Tuning a minibinder against a TfoX domain protein

The target is a TfoX N-terminal domain-containing protein from Alphaproteobacteria.

Target sequence: MPTPEQSQLCARIRNTLKTPHPVREVRMFGAIAFMVDERMVVAAHKNGDLLVRVDPQQSAALLCRDDTRQAEMGTGRAMGPGWLVAEGPLSEEQTAFWLGVAMTYHAQSGSSA

Starting minibinder: SFDFEFENEEEALEELRRVLRRQVKIIKKLAKYPGVRAAAESALEHFDEIENTPDPEALYFALGYLISDVKSLRKRIARQ

Modelled complex:
Amino acid sequence: MPTPEQSQLCARIRNTLKTPHPVREVRMFGAIAFMVDERMVVAAHKNGDLLVRVDPQQSAALLCRDDTRQAEMGTGRAMGPGWLVAEGPLSEEQTAFWLGVAMTYHAQSGSSA
Amino acid sequence: SFDFEFENEEEALEELRRVLRRQVKIIKKLAKYPGVRAAAESALEHFDEIENTPDPEALYFALGYLISDVKSLRKRIARQ
Repeated sequence: MPTPEQSQLCARIRNTLKTPHPVREVRMFGAIAFMVDERMVVAAHKNGDLLVRVDPQQSAALLCRDDTRQAEMGTGRAMGPGWLVAEGPLSEEQTAFWLGVAMTYHAQSGSSA
Repeated sequence: SFDFEFENEEEALEELRRVLRRQVKIIKKLAKYPGVRAAAESALEHFDEIENTPDPEALYFALGYLISDVKSLRKRIARQ
């Protein structure tokens, strides 16, 4: 059962994420993942943080933001440079920014044809 | 502790699914203990959907939290 923070973030993601590509929500352990073309673009963590899949080459620049940290697995291991966390609670503006980042990477990472 | 380096997507998915199935077997055994049964059953609820996820990094993400949940459940039983 989603937490209140998670539910609110999911609703905001749904309202912000506009794409003609198929979108599916997948409940995972500790998060709800948003799959576009069956690849995860963002996930809503149960604590209200937003997990974002980004271009690894842009990770260092994005980490300069004060709302951002390196993503870690539930085990505490880093997920690699292409996975960042935007610390919640997120404003509508922050949500739109991060979804834009994720969808730009999604478009360039070979979701063609 | 799982630290995967993926050379191709098909091999990564198959390996991650193997690890997932191992954790699920452990959780099914834990579900027999009344003190953790509800938590163990909740962890199993979405197994089929997660196992069939075609994105290996999404699956890797899910496994990290599953392994953490398994460790937590085992600690709860061991304290009994």

Every structure and every verdict on binding here comes from a computed prediction, not a measurement.

Problem: The starting design is our first template. Its Phe61, on helix 3, lies among target Met28, Ala31, Met40, Leu51 and Met79. What does Phe61Trp do?

Solution: The substitution is computed to be neutral, so the template stays. Tryptophan trades target Met28 for target Ala43, while the binder loses touch with target Gly74 and Thr75. Gains and losses may cancel.

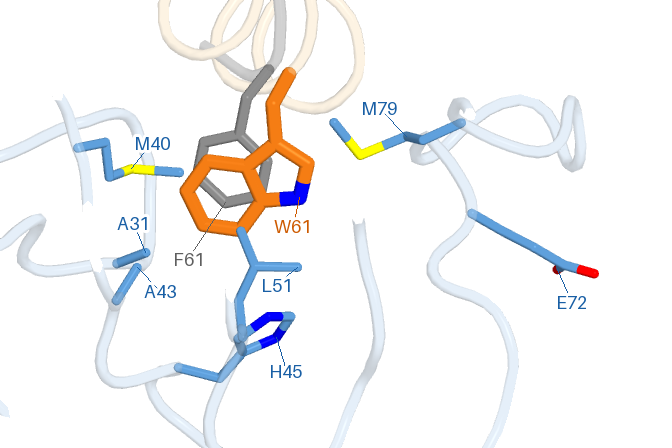
Phe61Trp, with the old side chain gray, the new one orange and target residues, including Met40, Leu51 and Met79, blue. Here and below, any dashes link polar atoms that lie close in one sampled model; the text follows the consensus of the predictions, so the two can differ.

Problem: Binder Ile50, on helix 2, touches target Met28 and Phe29, and binder Ala58, on helix 3, meets target Met35 and Met40. How does Ile50Phe + Ala58Leu fare?

Solution: This mutant is expected to be a weaker binder. It cannot be placed reliably on the target, so crowding by the larger side chains is only a guess.

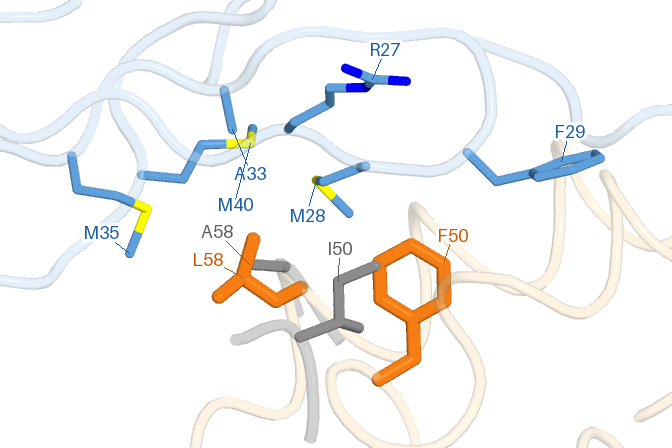
Ile50Phe + Ala58Leu beside target Met28, Phe29, Met35 and Met40.

Problem: Binder loop residue Asp55 forms salt bridges with target Arg39 and Arg53 and hydrogen bonds to the target's Met40 backbone. Binder Ser68, on helix 3, touches target Gly74. What about Asp55Glu + Ser68Met?

Solution: The pair is computed to be unfavorable, with no dependable bound structure. Glutamate keeps the charge, but its extra length may upset the polar network.

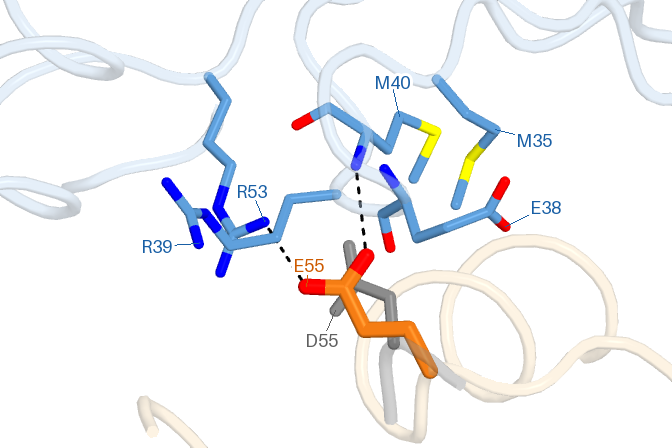
Asp55Glu with target Arg39, Met40 and Arg53.

Problem: Leu20, on the binder's helix 1, rests against target Phe29. Does Leu20Ile matter?

Solution: A weaker binder is expected, and its placement is uncertain. Branching nearer the backbone may disturb the helix packing around target Phe29.

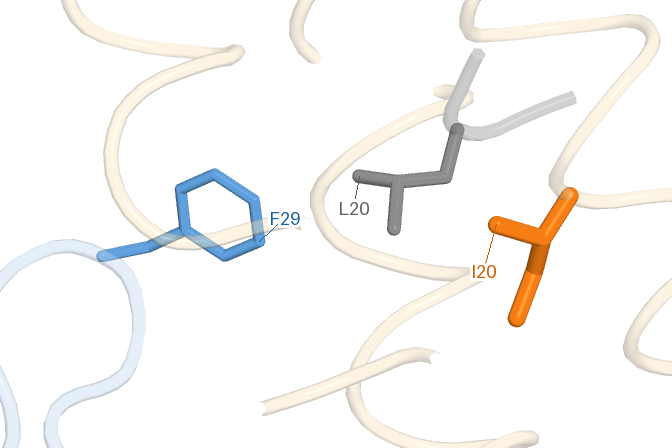
Leu20Ile near target Phe29.

Problem: Binder Glu9, on helix 1, pairs with target Arg39. Binder Glu57, on helix 3, pairs with target Arg53 and touches target Trp83. What follows from Glu9Tyr + Glu57Val?

Solution: The change is computed to be unfavorable, and no trustworthy complex emerges. Removing two acidic partners for the target's arginines is a plausible cause.

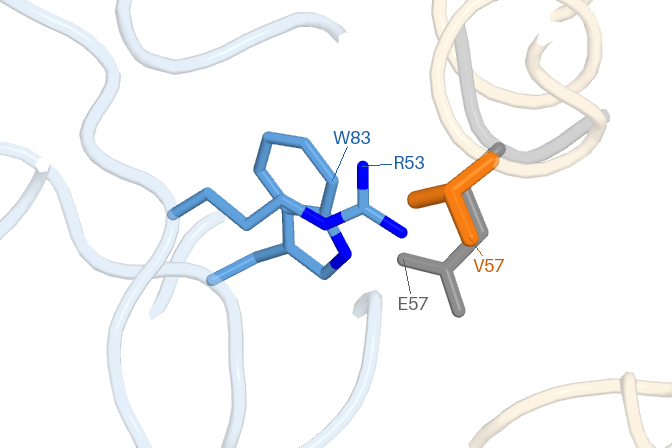
Glu57Val beside target Arg53 and Trp83.

Problem: Binder loop residue Phe4 has no lasting target contact, while His46, on helix 2, leans on target Arg27. How does Phe4Tyr + His46Gln compare?

Solution: This mutant is expected to be a much stronger binder and becomes the template. Gln46 keeps target Arg27, touches target Phe29 and hydrogen bonds to its backbone. Binder Glu45 gains a salt bridge to target Arg27, though binder Glu49 leaves target Val26. Tyr4 stays off the interface, so the new polar contacts may explain the gain, but neither substitution is tested alone.

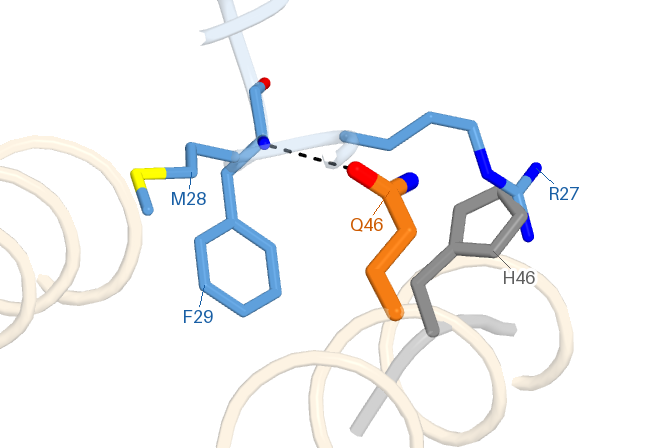
His46Gln with target Arg27, Met28 and Phe29.

Problem: Glu11, on the binder's helix 1, does not steadily engage the target. What does Glu11Asp change?

Solution: Predicted binding is about the same, and the template stays. Aspartate keeps the charge and likewise finds no partner.

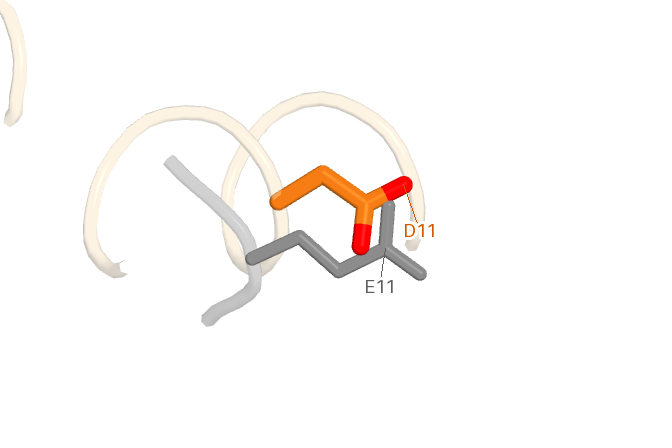
Glu11Asp, with no target residue near enough to draw.

Problem: Binder Ala43, on helix 2, touches target Phe29, Gln46 bonds to that residue's backbone, and Phe61 fills the hydrophobic patch around target Met40. What about Ala43Phe + Gln46Phe + Phe61Leu?

Solution: Together they are computed to be unfavorable. Phe43 still meets target Phe29, but Phe46 cannot make the hydrogen bond, and Leu61 loses target Met28 and Ala31. The salt bridges to target Arg27 also go, as binder Glu49 turns to target Arg24 and Val26. The lost polar contacts may be responsible.

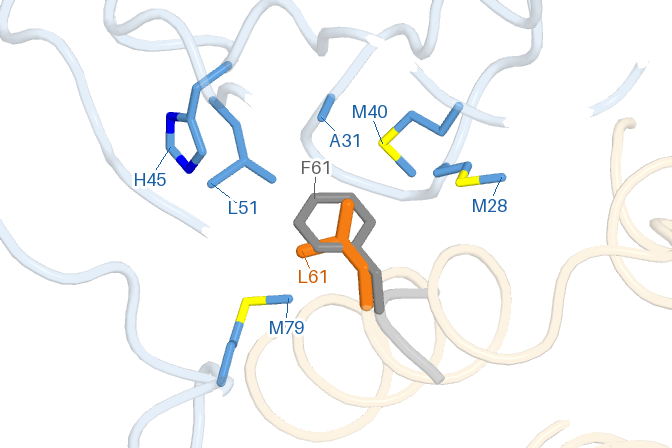
Phe61Leu among target Met28, Met40, Leu51 and Met79.

Problem: Ala62, on the binder's helix 3, sits against target Met28 and Phe29. How does Ala62Met fare?

Solution: A much weaker binder is expected. Met62 touches only target Met28, and binder Glu49 loses its salt bridge to target Arg27. There is probably too little room for a long side chain.

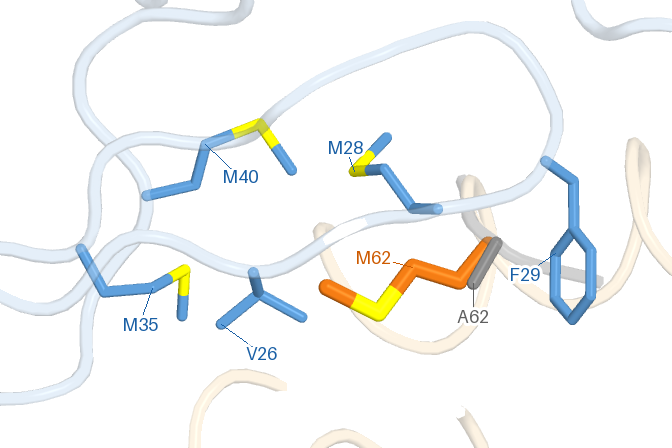
Ala62Met beside target Met28 and Phe29.

Problem: Ser1, at the binder's tip, has no steady partner, and Ala58 touches target Met40. What does Ser1Leu + Ala58Asn do?

Solution: The pair is computed to be strongly unfavorable, with no reliable binding geometry. A larger, polar amide may be a poor fit among the target's methionines.

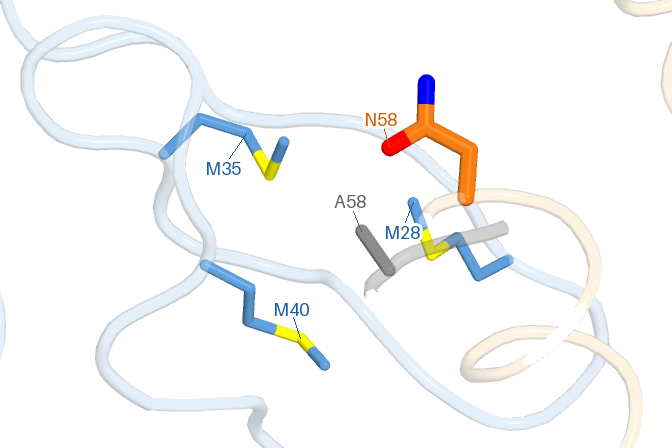
Ala58Asn with target Met28, Met35 and Met40.

Problem: Binder loop residue Pro54 touches target Glu38, and Ala62 meets target Met28 and Phe29. What comes of Pro54Gln + Ala62Gly?

Solution: This mutant is expected to be a weaker binder. Gln54 finds no steady partner and Gly62 only grazes the target, despite new contacts elsewhere with target Arg27 and Met28. Lost packing and a more flexible backbone could both contribute.

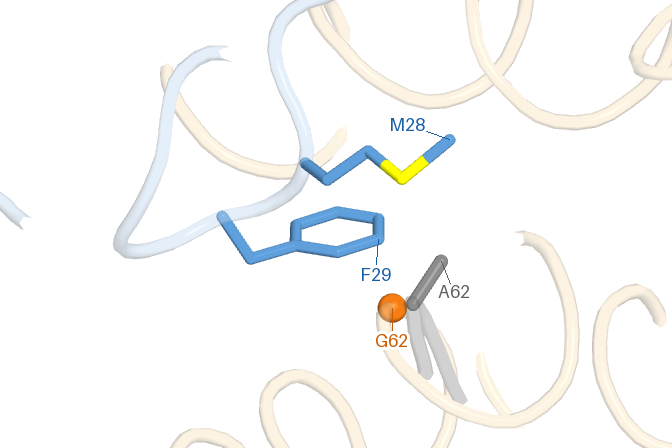
Ala62Gly near target Met28 and Phe29.

Problem: On the binder's helix 2, Phe47 just brushes target Phe29, while Ile50 contacts target Val26, Met28 and Phe29. How does Phe47Thr + Ile50Val compare?

Solution: The pair is computed to be favorable and joins the template. Thr47 now rests on target Phe29, and Val50 gives up only target Val26. Smaller side chains may let the helix settle around the target's ring.

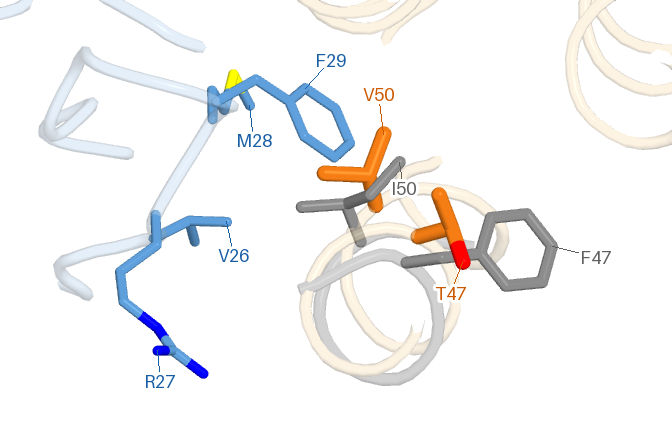
Phe47Thr + Ile50Val with target Val26, Met28 and Phe29.

Problem: Binder Glu45, on helix 2, forms a salt bridge with target Arg27. Does Glu45Asp matter?

Solution: It is computed to be neutral and is not kept. The shorter aspartate scarcely reaches the arginine, suggesting that this bridge adds little.

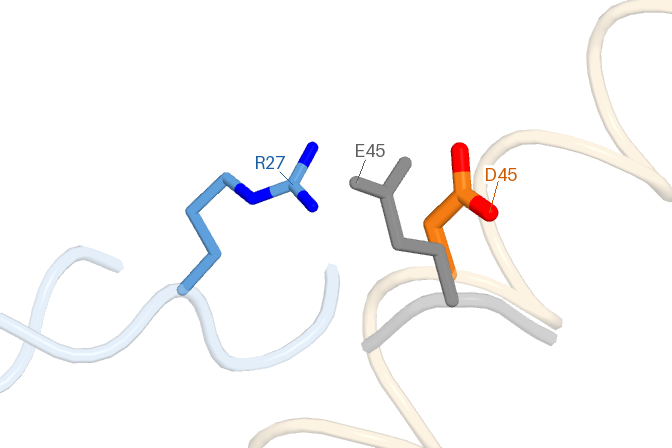
Glu45Asp beside target Arg27.

Problem: Binder Phe61 now contacts target Met28, Ala31, Met40, Ala43, Leu51 and Met79. What does Phe61Val do?

Solution: A stronger binder is expected, and this becomes the template. Val61 touches target Met40, Leu51, Met79 and Trp83. Binder Tyr60 gains target Met79, while binder Glu57 loses its bridge to target Arg53. The patch tolerates large rings, but a compact side chain may seat the helix better.

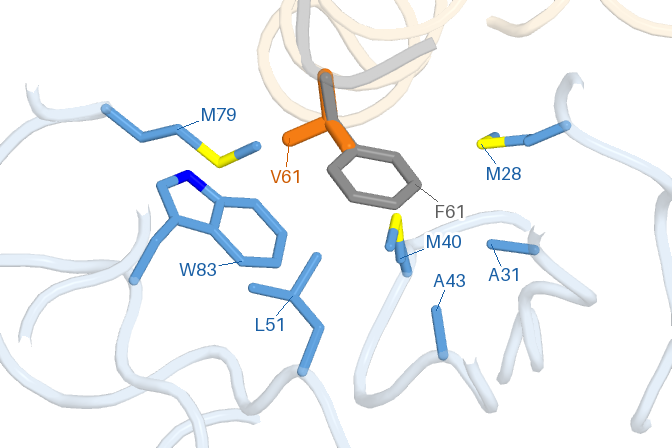
Phe61Val among target Met40, Leu51, Met79 and Trp83.

Problem: In the binder, Val24 on helix 1 lacks a steady target contact, Gln46 engages target Arg27 and Phe29, and Ser68 grazes target Gly74. What about Val24Ala + Gln46Asp + Ser68Met?

Solution: The trio is computed to be unfavorable. Yet Asp46 keeps the backbone hydrogen bond and adds a salt bridge to target Arg27, and Met68 reaches target Met73 and Gly74. The contacts do not explain this result.

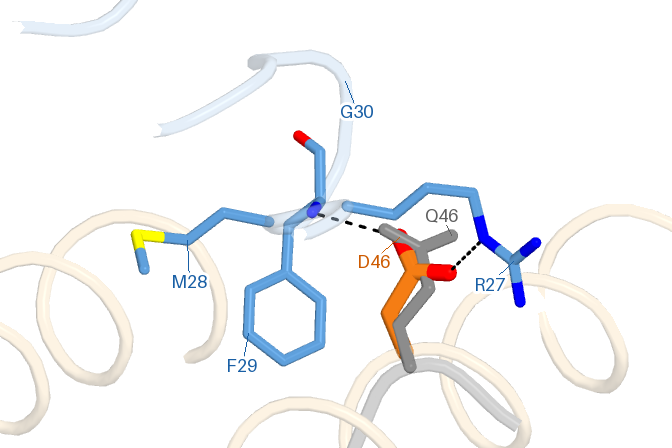
Gln46Asp with target Arg27 and Phe29.

Problem: Binder loop residue Thr53 lightly touches target Met35 and Glu38, while Ser68 and Asp69, on helix 3, skim target Gly74 and Phe29, respectively. How does Thr53Ile + Ser68Met + Asp69Tyr fare?

Solution: This mutant is expected to be a stronger binder and takes over as the template. Ile53 settles on target Met35, Met68 on target Gly74 and Tyr69 on target Phe29. Binder Tyr65 gains a hydrogen bond to target His45, though some packing elsewhere is lost. Added hydrophobic coverage probably helps, but no single substitution can be credited, and Ser68Met also appears in unfavorable mutants.

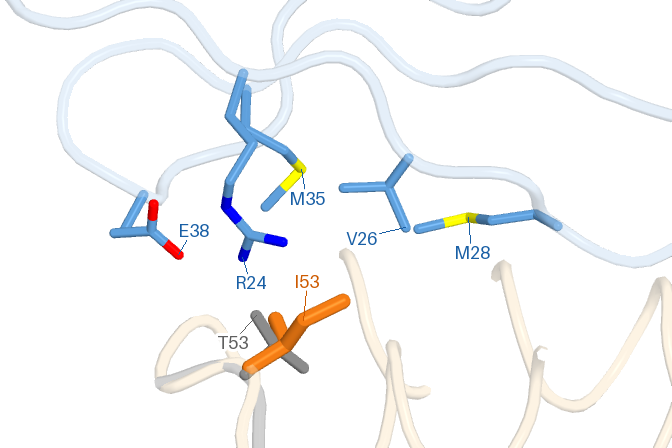
Thr53Ile near target Met35 and Glu38.

Problem: Leu66, on the binder's helix 3, lies against target Phe29. What does Leu66Ala change?

Solution: It is computed to be unfavorable. Alanine still touches the ring, but the interface shifts, with binder Ile53 and Pro54 losing target Met35 and Glu38. Leucine's bulk may help hold the binder in position.

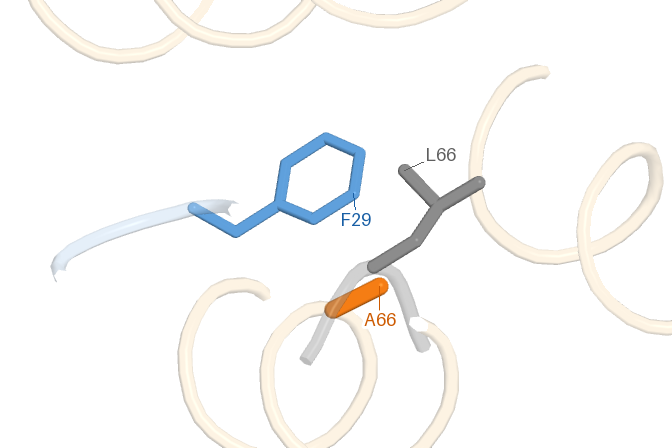
Leu66Ala beside target Phe29.

The best design carries Phe4Tyr + His46Gln + Phe47Thr + Ile50Val + Thr53Ile + Phe61Val + Ser68Met + Asp69Tyr and is expected to be a much stronger binder than the start.

Final sequence: SFDYEFENEEEALEELRRVLRRQVKIIKKLAKYPGVRAAAESALEQTDEVENIPDPEALYVALGYLIMYVKSLRKRIARQ

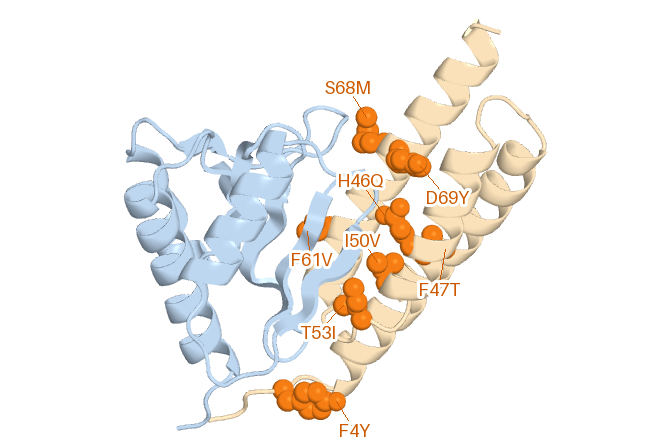
The final complex, with the target pale blue, the binder pale orange and the substituted side chains as orange spheres.

The predictions favor a binder that surrounds target Phe29, with small side chains at binder positions 43, 47 and 50 and the larger Tyr65, Leu66 and Tyr69. Against the target's methionines, they favor alanine at binder positions 58 and 62, valine at 61 and, as part of a combination, isoleucine at 53.

The favored polar contacts run from binder Gln46 to the target's Phe29 backbone, and from binder Asp55 and Glu57 to the area around target Arg53. The predictions argue against bulk at binder position 62, isoleucine at 20 and trimming Leu66. Less certainly, because the substitutions come in groups, they also discourage enlarging Ala58, placing phenylalanine at 46 or 50, and altering the acids at 55 and 57.